# Editing a minibinder against the reductase component of 4-hydroxyphenylacetate 3-monooxygenase

The target is the reductase component of 4-hydroxyphenylacetate 3-monooxygenase, or possibly one domain of it: MSSRHTEVASEFRNALRGMAASVTIITTADGFGRSGMVATAVMSVSMEPPSLVIAVNKSASIHPRISARGSFCVNILSEWEETIASGFASAKGEGRFAYGAWASRTVDASHYGMPHLVTAEAAIFCKTSAVYDAHGTHSLFVGEVIHVERSGAFSPLTYCNGRYGTFNDDHVRTAHTVS

The starting binder is: MSKWRIFEKMYRIRKRLMRFKAKHGIGPEARERIRKLMNEFNASDDPEEQARILDEMEAVVDQIIAEHEAANQ

Modelled complex:
């Protein structure tokens, strides 16, 4: 019985290896300092209002911090920022922010600015508008977008098949002729 | 070089590179050279080392652009 459920979970995990995703760093801050997590579970929801959803494990150190503050930033990494992602993921607490250049932005009435990666492909500043439970293990935070900073490029860091990668748009500009 | 000036220079170099890449692409060897320098820059907390890496990165970007211009003469 348990072998079939284990088999489905294993096959699901394997299928997800082929689901390429942009690498992001989700950030917030409060009186205990800055907090963040590397994440790929980010999805747009609506343009009216502009909104997205993030999935956060309740065991993640950032979870209570986002819940209490009610706002967060989604930092989309550029293809050149693999070391920021890996360094951020492996470090803890404030030590995570030694990777990359981080600035602070006033986005709400909080005394604490919102950390954002200056060099990100985009930094998307969100106010939490709804929170949903998933399986008792995760929260889905719906964020209404209140400000965006963009580099103007479209070359995000991707994650697929256990590896960091890039979006290659050369196929669109270099047509192949079969003869 | 101050932290502010280091960031400004890195951002200018990246913008130049990305504008060139959008118009012309870059080859896999050139991409790998830039990737390694970006990784070294992002792993460093020493401003003098960061400035040196940016000088190297700018030289590589300049070389990529110059090689393209020479090929179009």
């Amino acid at each position: 019985m348990s072998s079939r459920h284990t088999e489905v979970a294993s096959e699901f995990r394997n299928a997800l290896r082929g689901m390429a995703a942009s690498v992001t760093i989700i950030t917030t801050a409060d009186g205990f300092g800055r907090s963040g997590m590397v994440a790929t579970a980010v999805m747009s929801v609506s343009m009216e209002p502009p909104s997205l959803v993030i999935a956060v494990n309740k065991s993640a150190s950032i979870h209570p911090r986002i819940s209490a503050r009610g706002s967060f930033c989604v930092n989309i990494l550029s293809e050149w920022e693999e070391t920021i992602a890996s360094g951020f993921a492996s470090a803890k607490g404030e030590g995570r922010f030694a990777y990359g250049a981080w600035a602070s932005r006033t986005v709400d009435a909080s005394h604490y600015g919102m950390p954002h990666l200056v060099t990100a492909e985009a930094a998307i500043f969100c106010k939490t508008s709804a929170v949903y439970d998933a399986h008792g293990t995760h929260s889905l935070f719906v964020g209404e977008v209140i400000h965006v900073e963009r580099s103007g490029a479209f070359s995000p860091l991707t994650y697929c098949n256990g590896r960091y990668g890039t979006f290659n748009d050369d196929h669109v500009r270099t047509a192949h002729t079969v003869s | 070089m101050s932290k502010w000036r280091i960031f400004e220079k890195m951002y200018r170099i990246r913008k130049r590179l990305m504008r060139f890449k959008a118009k012309h692409g870059i080859g896999p060897e050139a991409r790998e050279r830039i990737r390694k320098l970006m990784n070294e820059f992002n792993a460093s907390d020493d401003p003098e080392e960061q400035a040196r890496i940016l000088d190297e990165m700018e030289a590589v970007v300049d070389q990529i652009i110059a090689e393209h211009e020479a090929a179009n003469q």

All structures and outcomes below are model predictions, and none has been checked by experiment.

1. The first variant puts tryptophan in place of Ile34, a residue of the binder's second helix that rests against the target's Trp80. Compared with the starting design, which serves as the initial reference, it comes out far behind in the prediction. The model finds no reliable placement for the binder, so there are no new contacts to inspect. A plausible reason is that the bulky indole ring cannot fit where isoleucine meets Trp80. The edit is dropped.

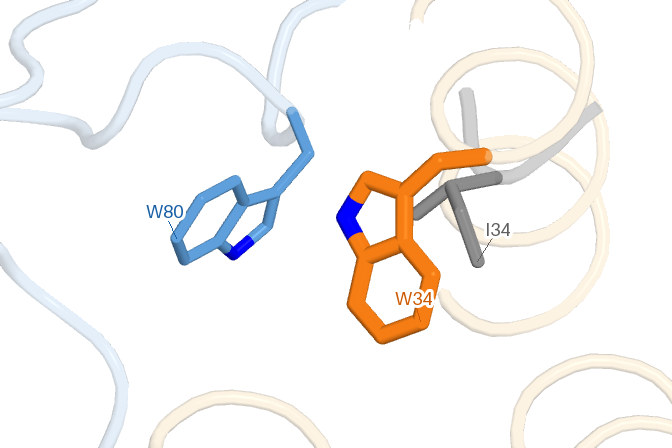
Tryptophan in place of Ile34 near the target's Trp80, with the old side chain in gray, the new one in orange and target residues in blue. The close-ups each come from a single predicted structure, whose polar contacts are dashed; the text counts only contacts that most of the models share.

2. One turn along the same helix, the binder's Met38 also lies against Trp80. With phenylalanine in place of Met38, computed binding is essentially unchanged. The ring keeps the contact with Trp80, while the binder's Arg14 loses its hydrogen bond to the target's Ser78. This position seems to have room for another large hydrophobic side chain, but with no clear gain, methionine stays.

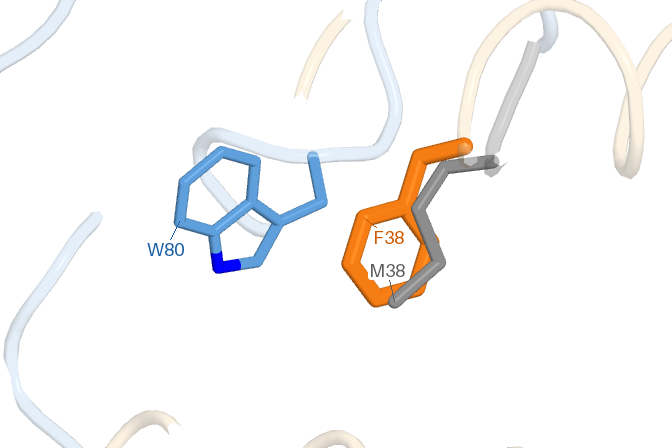
Phenylalanine in place of Met38, shown with the target's Trp80.

3. This variant has threonine in place of Met18, which reaches from the binder's first helix to the target's Trp80 and Ala153. The edit is predicted to weaken binding, and the position of the binder becomes uncertain. Threonine is short and branches next to the backbone, so it probably cannot span the distance that methionine covers, and it is also less at home in a helix. The reference keeps Met18.

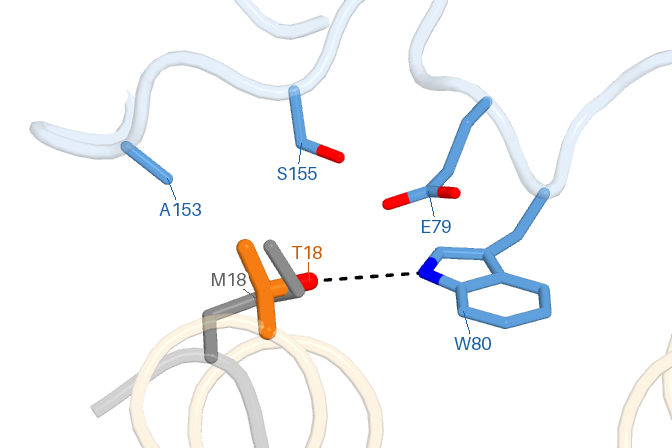
Threonine in place of Met18, with the target's Glu79, Trp80, Ala153 and Ser155.

4. Next comes lysine in place of Arg14, in the first helix. The arginine forms a salt bridge with the target's Glu81, hydrogen-bonds to Ser78 and the backbone of Thr119, and lies against Trp80 and Thr119. Computed binding goes down sharply, and no dependable model of the complex emerges. Lysine preserves the charge, so charge alone appears insufficient here. Its small amino tip may be a poor substitute for the broad, flat guanidinium group, which can both stack and donate hydrogen bonds. Lysine is not retained.

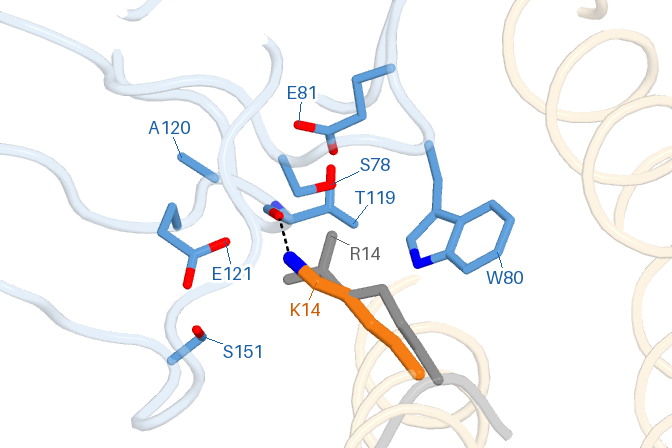
Lysine in place of Arg14, among target residues including Ser78, Trp80, Glu81 and Thr119.

5. Two edits to the first helix come together: methionine in place of Tyr11 and leucine in place of Lys21. The tyrosine touches the target's Ser151, while the lysine makes a salt bridge with Glu79 and a hydrogen bond to Ser155. The variant is far inferior by the score, and the model cannot settle on how it docks. Leucine can make neither of the lysine's polar interactions, and methionine lacks the tyrosine's ring. Either loss could matter, and the pair does not separate them. Both edits are discarded.

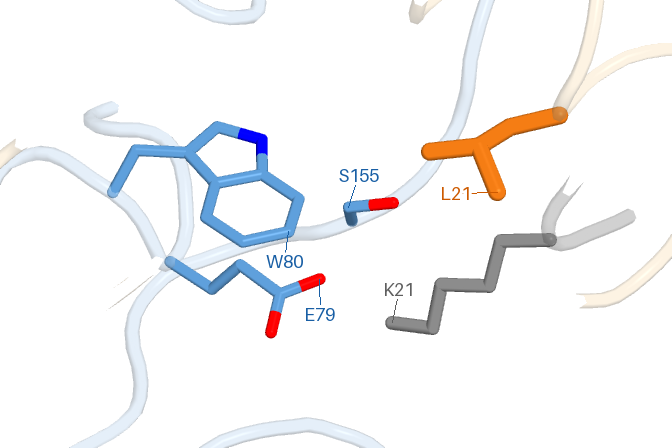
Leucine in place of Lys21, with the target's Glu79, Trp80 and Ser155.

6. In the second helix, the binder's Asn39 touches the target's Thr83 and hydrogen-bonds to it. Aspartate in place of Asn39 is expected to hurt, and it leaves the binding geometry in doubt. The two side chains are almost the same shape, which points to chemistry as the cause. Aspartate gives up the amide's hydrogen-bond donor and brings a negative charge near the target's Glu82. Asparagine remains.

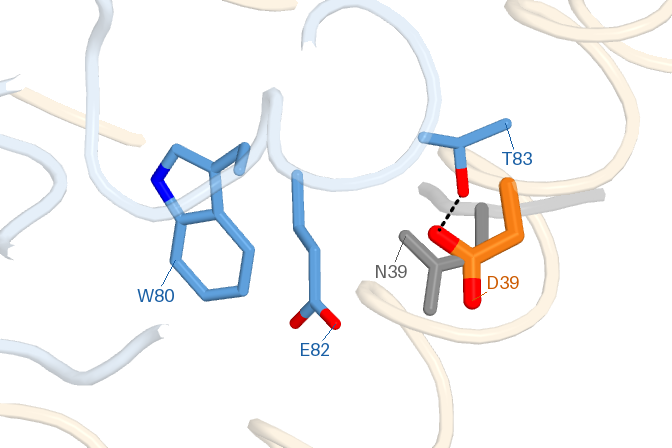
Aspartate in place of Asn39, with the target's Trp80, Glu82 and Thr83.

7. Here the edit is phenylalanine in place of Asn42, a second-helix residue that hydrogen-bonds to the backbone of the target's Trp80 and touches Thr83 and Ile84. The variant comes out behind in the prediction. The ring sits against Glu81, Thr83 and Ile84, but the backbone hydrogen bond is gone, as is the one from the binder's Lys21 to Ser155. The added nonpolar surface apparently fails to repay those losses, and the reference is still the starting design.

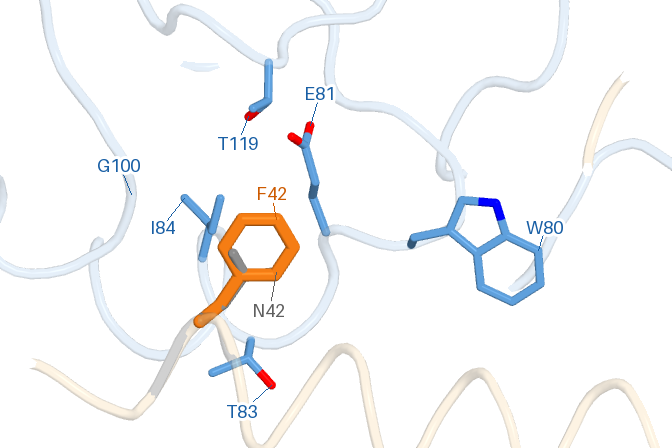
Phenylalanine in place of Asn42, near target residues including Trp80, Glu81, Thr83 and Ile84.

8. Early in the first helix, the binder's Phe7 only grazes the target's Thr119. Valine in place of Phe7 is predicted to strengthen binding. The smaller side chain nestles against the target's Ala101 and Val118, contacts that the ring did not make. A compact hydrophobic group probably matches this small nonpolar patch better, a reminder that fit can matter more than size. This variant becomes the reference.

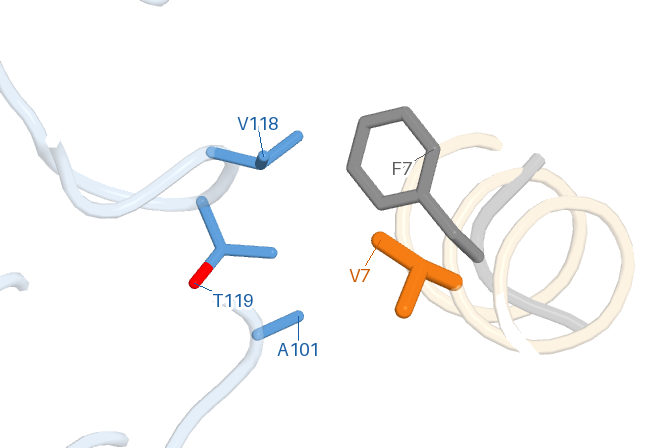
Valine in place of Phe7, with the target's Ala101, Val118 and Thr119.

9. With Val7 carried forward, this variant has leucine in place of Ile34, the second-helix residue resting on the target's Trp80. Computed binding goes down by a large margin, and the model offers no trustworthy docked structure. Leucine has the same atoms as isoleucine but branches farther from the backbone. Together with the tryptophan result, this suggests that the site is sensitive to exact shape, although there are no contacts to confirm it. Ile34 is kept.

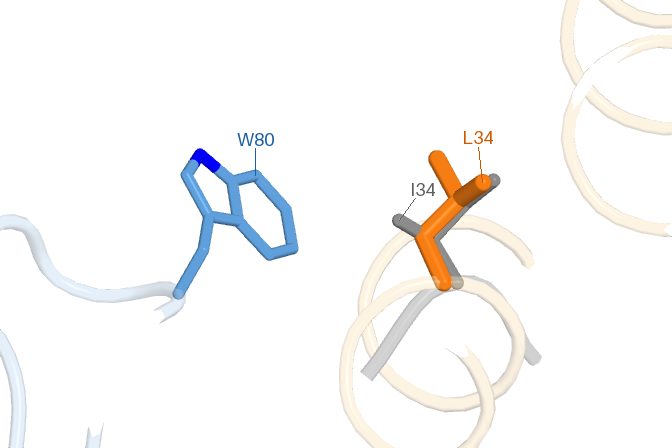
Leucine in place of Ile34, beside the target's Trp80.

10. This variant carries histidine in place of Arg14, whose target partners are Ser78, Trp80, Glu81 and Thr119. It is superior by the score and becomes the reference. The binder shifts on the target, and histidine touches only Thr119, giving up the arginine's salt bridge and hydrogen bonds. Elsewhere, the binder's Met10 gains the target's Ala101, Tyr11 moves from Thr119 and Ser151 to Val118, and Lys15 hydrogen-bonds to the backbone of Arg150. The binder's Arg31 leaves Trp80. The benefit probably comes from the new seating of the whole helix, which a compact ring may permit and a long lysine or arginine may not.

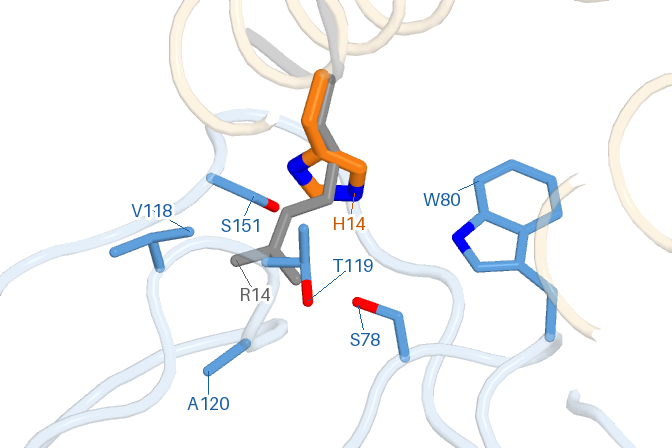
Histidine in place of Arg14, with the old binder laid onto the new pose and target residues including Ser78, Trp80, Val118 and Thr119.

11. Gly27 lies in the loop between the binder's helices and has no lasting contact with the target. Glutamate in place of Gly27 comes out about level in the prediction. The glutamate finds no stable partner either, while the binder's Lys21 gains a contact with Ser155 and loses a salt bridge with the target's Asp169. An unpaired charge at the edge of the interface probably has little to offer, and glycine stays.

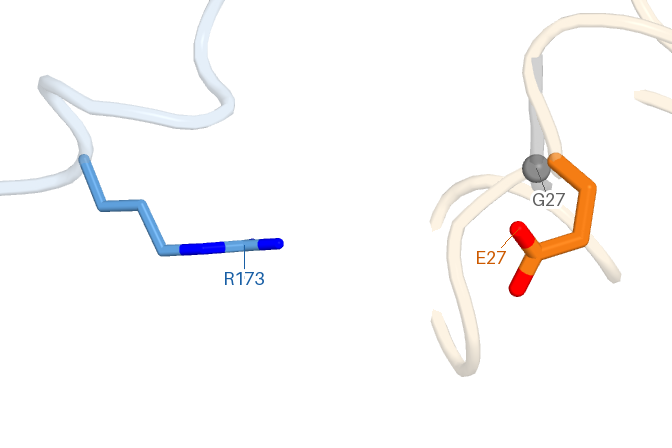
Glutamate in place of Gly27, with the target's Arg173.

12. In the current reference, the binder's Met18 touches the target's Trp80, Ser151 and Ala153. Glutamine in place of Met18 leaves computed binding about where it was. It hydrogen-bonds to Trp80 and still meets Ser151 and Ala153. Meanwhile the binder's Arg31 regains Trp80, and Lys21 loses its salt bridge with Asp169. Glutamine has roughly methionine's reach, which threonine lacked, so length may count for more than hydrophobicity here, though the two edits were made on different references. Methionine is retained.

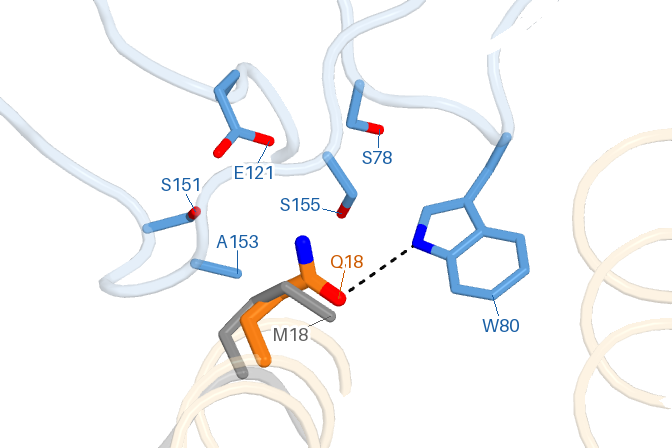
Glutamine in place of Met18, with target residues including Trp80, Ser151 and Ala153.

13. The next edit is lysine in place of Arg16, a first-helix residue that does not engage the target consistently. The variant is much the same by the score. Lysine also stays clear of the target, and exchanging one positive side chain for another away from the interface would be expected to matter little. The reference is unchanged.

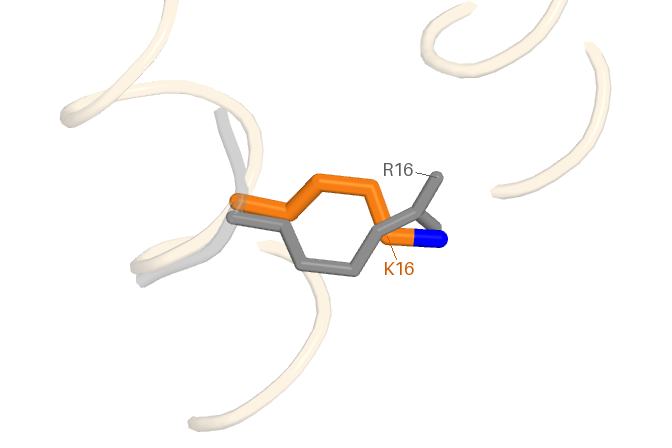
Lysine in place of Arg16, with no target residue close enough to be drawn.

14. This variant combines valine in place of Ile13 with phenylalanine in place of His14. In the reference, Ile13 has no persistent target contact and His14 touches Thr119. Computed binding goes up, and both edits pass into the new reference. Val13 stays off the target, whereas Phe14 lies against Trp80, Thr119 and Ser151. The binder's Val7 also reaches Trp102 and Ala103, while Leu17 loses Trp80. A larger, nonpolar ring filling the space beside Trp80 is a plausible explanation, but neither edit is tried alone, so the credit belongs to the pair.

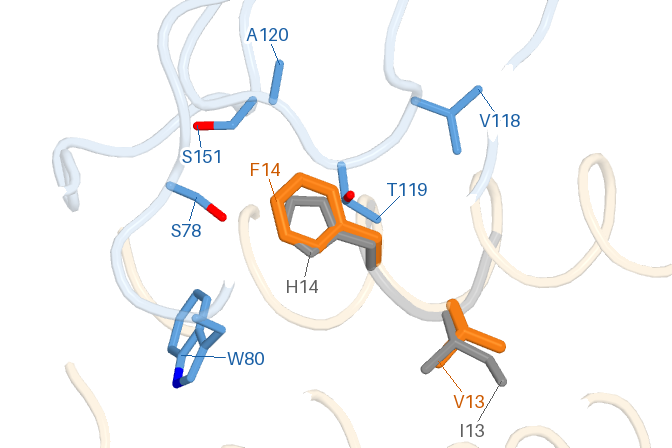
Phenylalanine in place of His14 and valine in place of Ile13, with target residues including Trp80, Thr119 and Ser151.

15. Arginine in place of Phe14 is paired with phenylalanine in place of Met38. In the reference, both old residues touch the target's Trp80 and Thr119, and Phe14 also meets Ser151. The combination is predicted to weaken binding greatly. The binder shifts again, with Arg14 lying on Trp80 and recovering its bonds to Glu81 and the Thr119 backbone, while Phe38 touches only Trp80. Some early contacts return: the binder's Tyr11 with Thr119, Leu17 with Trp80 and Lys21 with Glu79. However, Val7 loses Trp102 and Ala103, and Met10 loses Ala101. Arginine may pull the helix toward its earlier seating, but Phe38 could share the blame, since it proved neutral only on the starting design. Neither edit is kept.

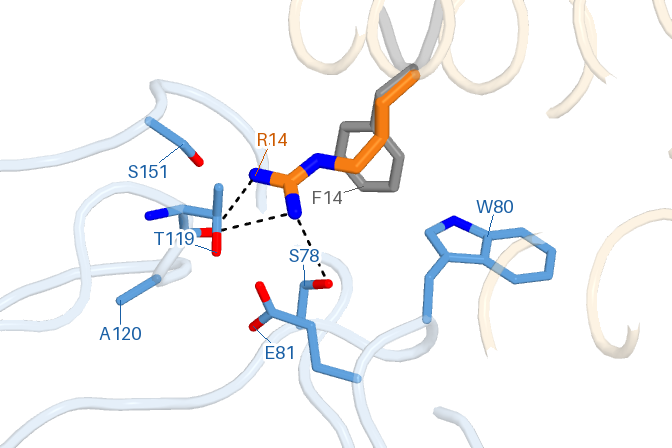
Arginine in place of Phe14, with the old binder laid onto the new pose and target residues including Trp80, Glu81 and Thr119.

The best design overall is variant 14, with valine in place of Phe7, valine in place of Ile13 and phenylalanine in place of Arg14. It comes out far ahead of the starting design in the prediction, and its interface is modelled with confidence.

Its sequence is: MSKWRIVEKMYRVFKRLMRFKAKHGIGPEARERIRKLMNEFNASDDPEEQARILDEMEAVVDQIIAEHEAANQ

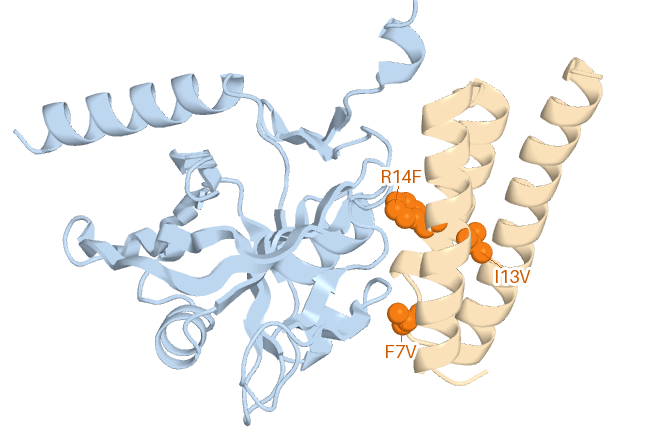
The final complex, with the target in pale blue, the binder in pale orange and the side chains that differ from the start as orange spheres.

For this target, the predictions favor a binder that surrounds Trp80, here with Phe14, Met18, Lys21, Ile34, Arg35 and Met38. Position 14 does best with a ring, even at the cost of a salt bridge. Position 18 seems to need a long side chain, position 34 prefers isoleucine, and position 38 suits methionine, with no gain seen from phenylalanine. The neighboring target surface, from Ala101 to Ala103 and at Val118 and Thr119, favors a compact hydrophobic residue at binder position 7, supported by Met10 and Tyr11.

Around this core, the models favor polar partners. The binder's Lys15 bonds to the backbone of Arg150 and Ser151, Lys21 and Arg31 meet the acidic Glu79, Asp169 and Asp170, and Asn39 and Asn42 sit by Thr83. The predictions argue against lysine or a return to arginine at 14, threonine at 18, leucine or tryptophan at 34, aspartate at 39, phenylalanine at 42, and the pairing of methionine at 11 with leucine at 21. The edits at 16 and 27, which have no lasting hold on the target, are expected to make little difference.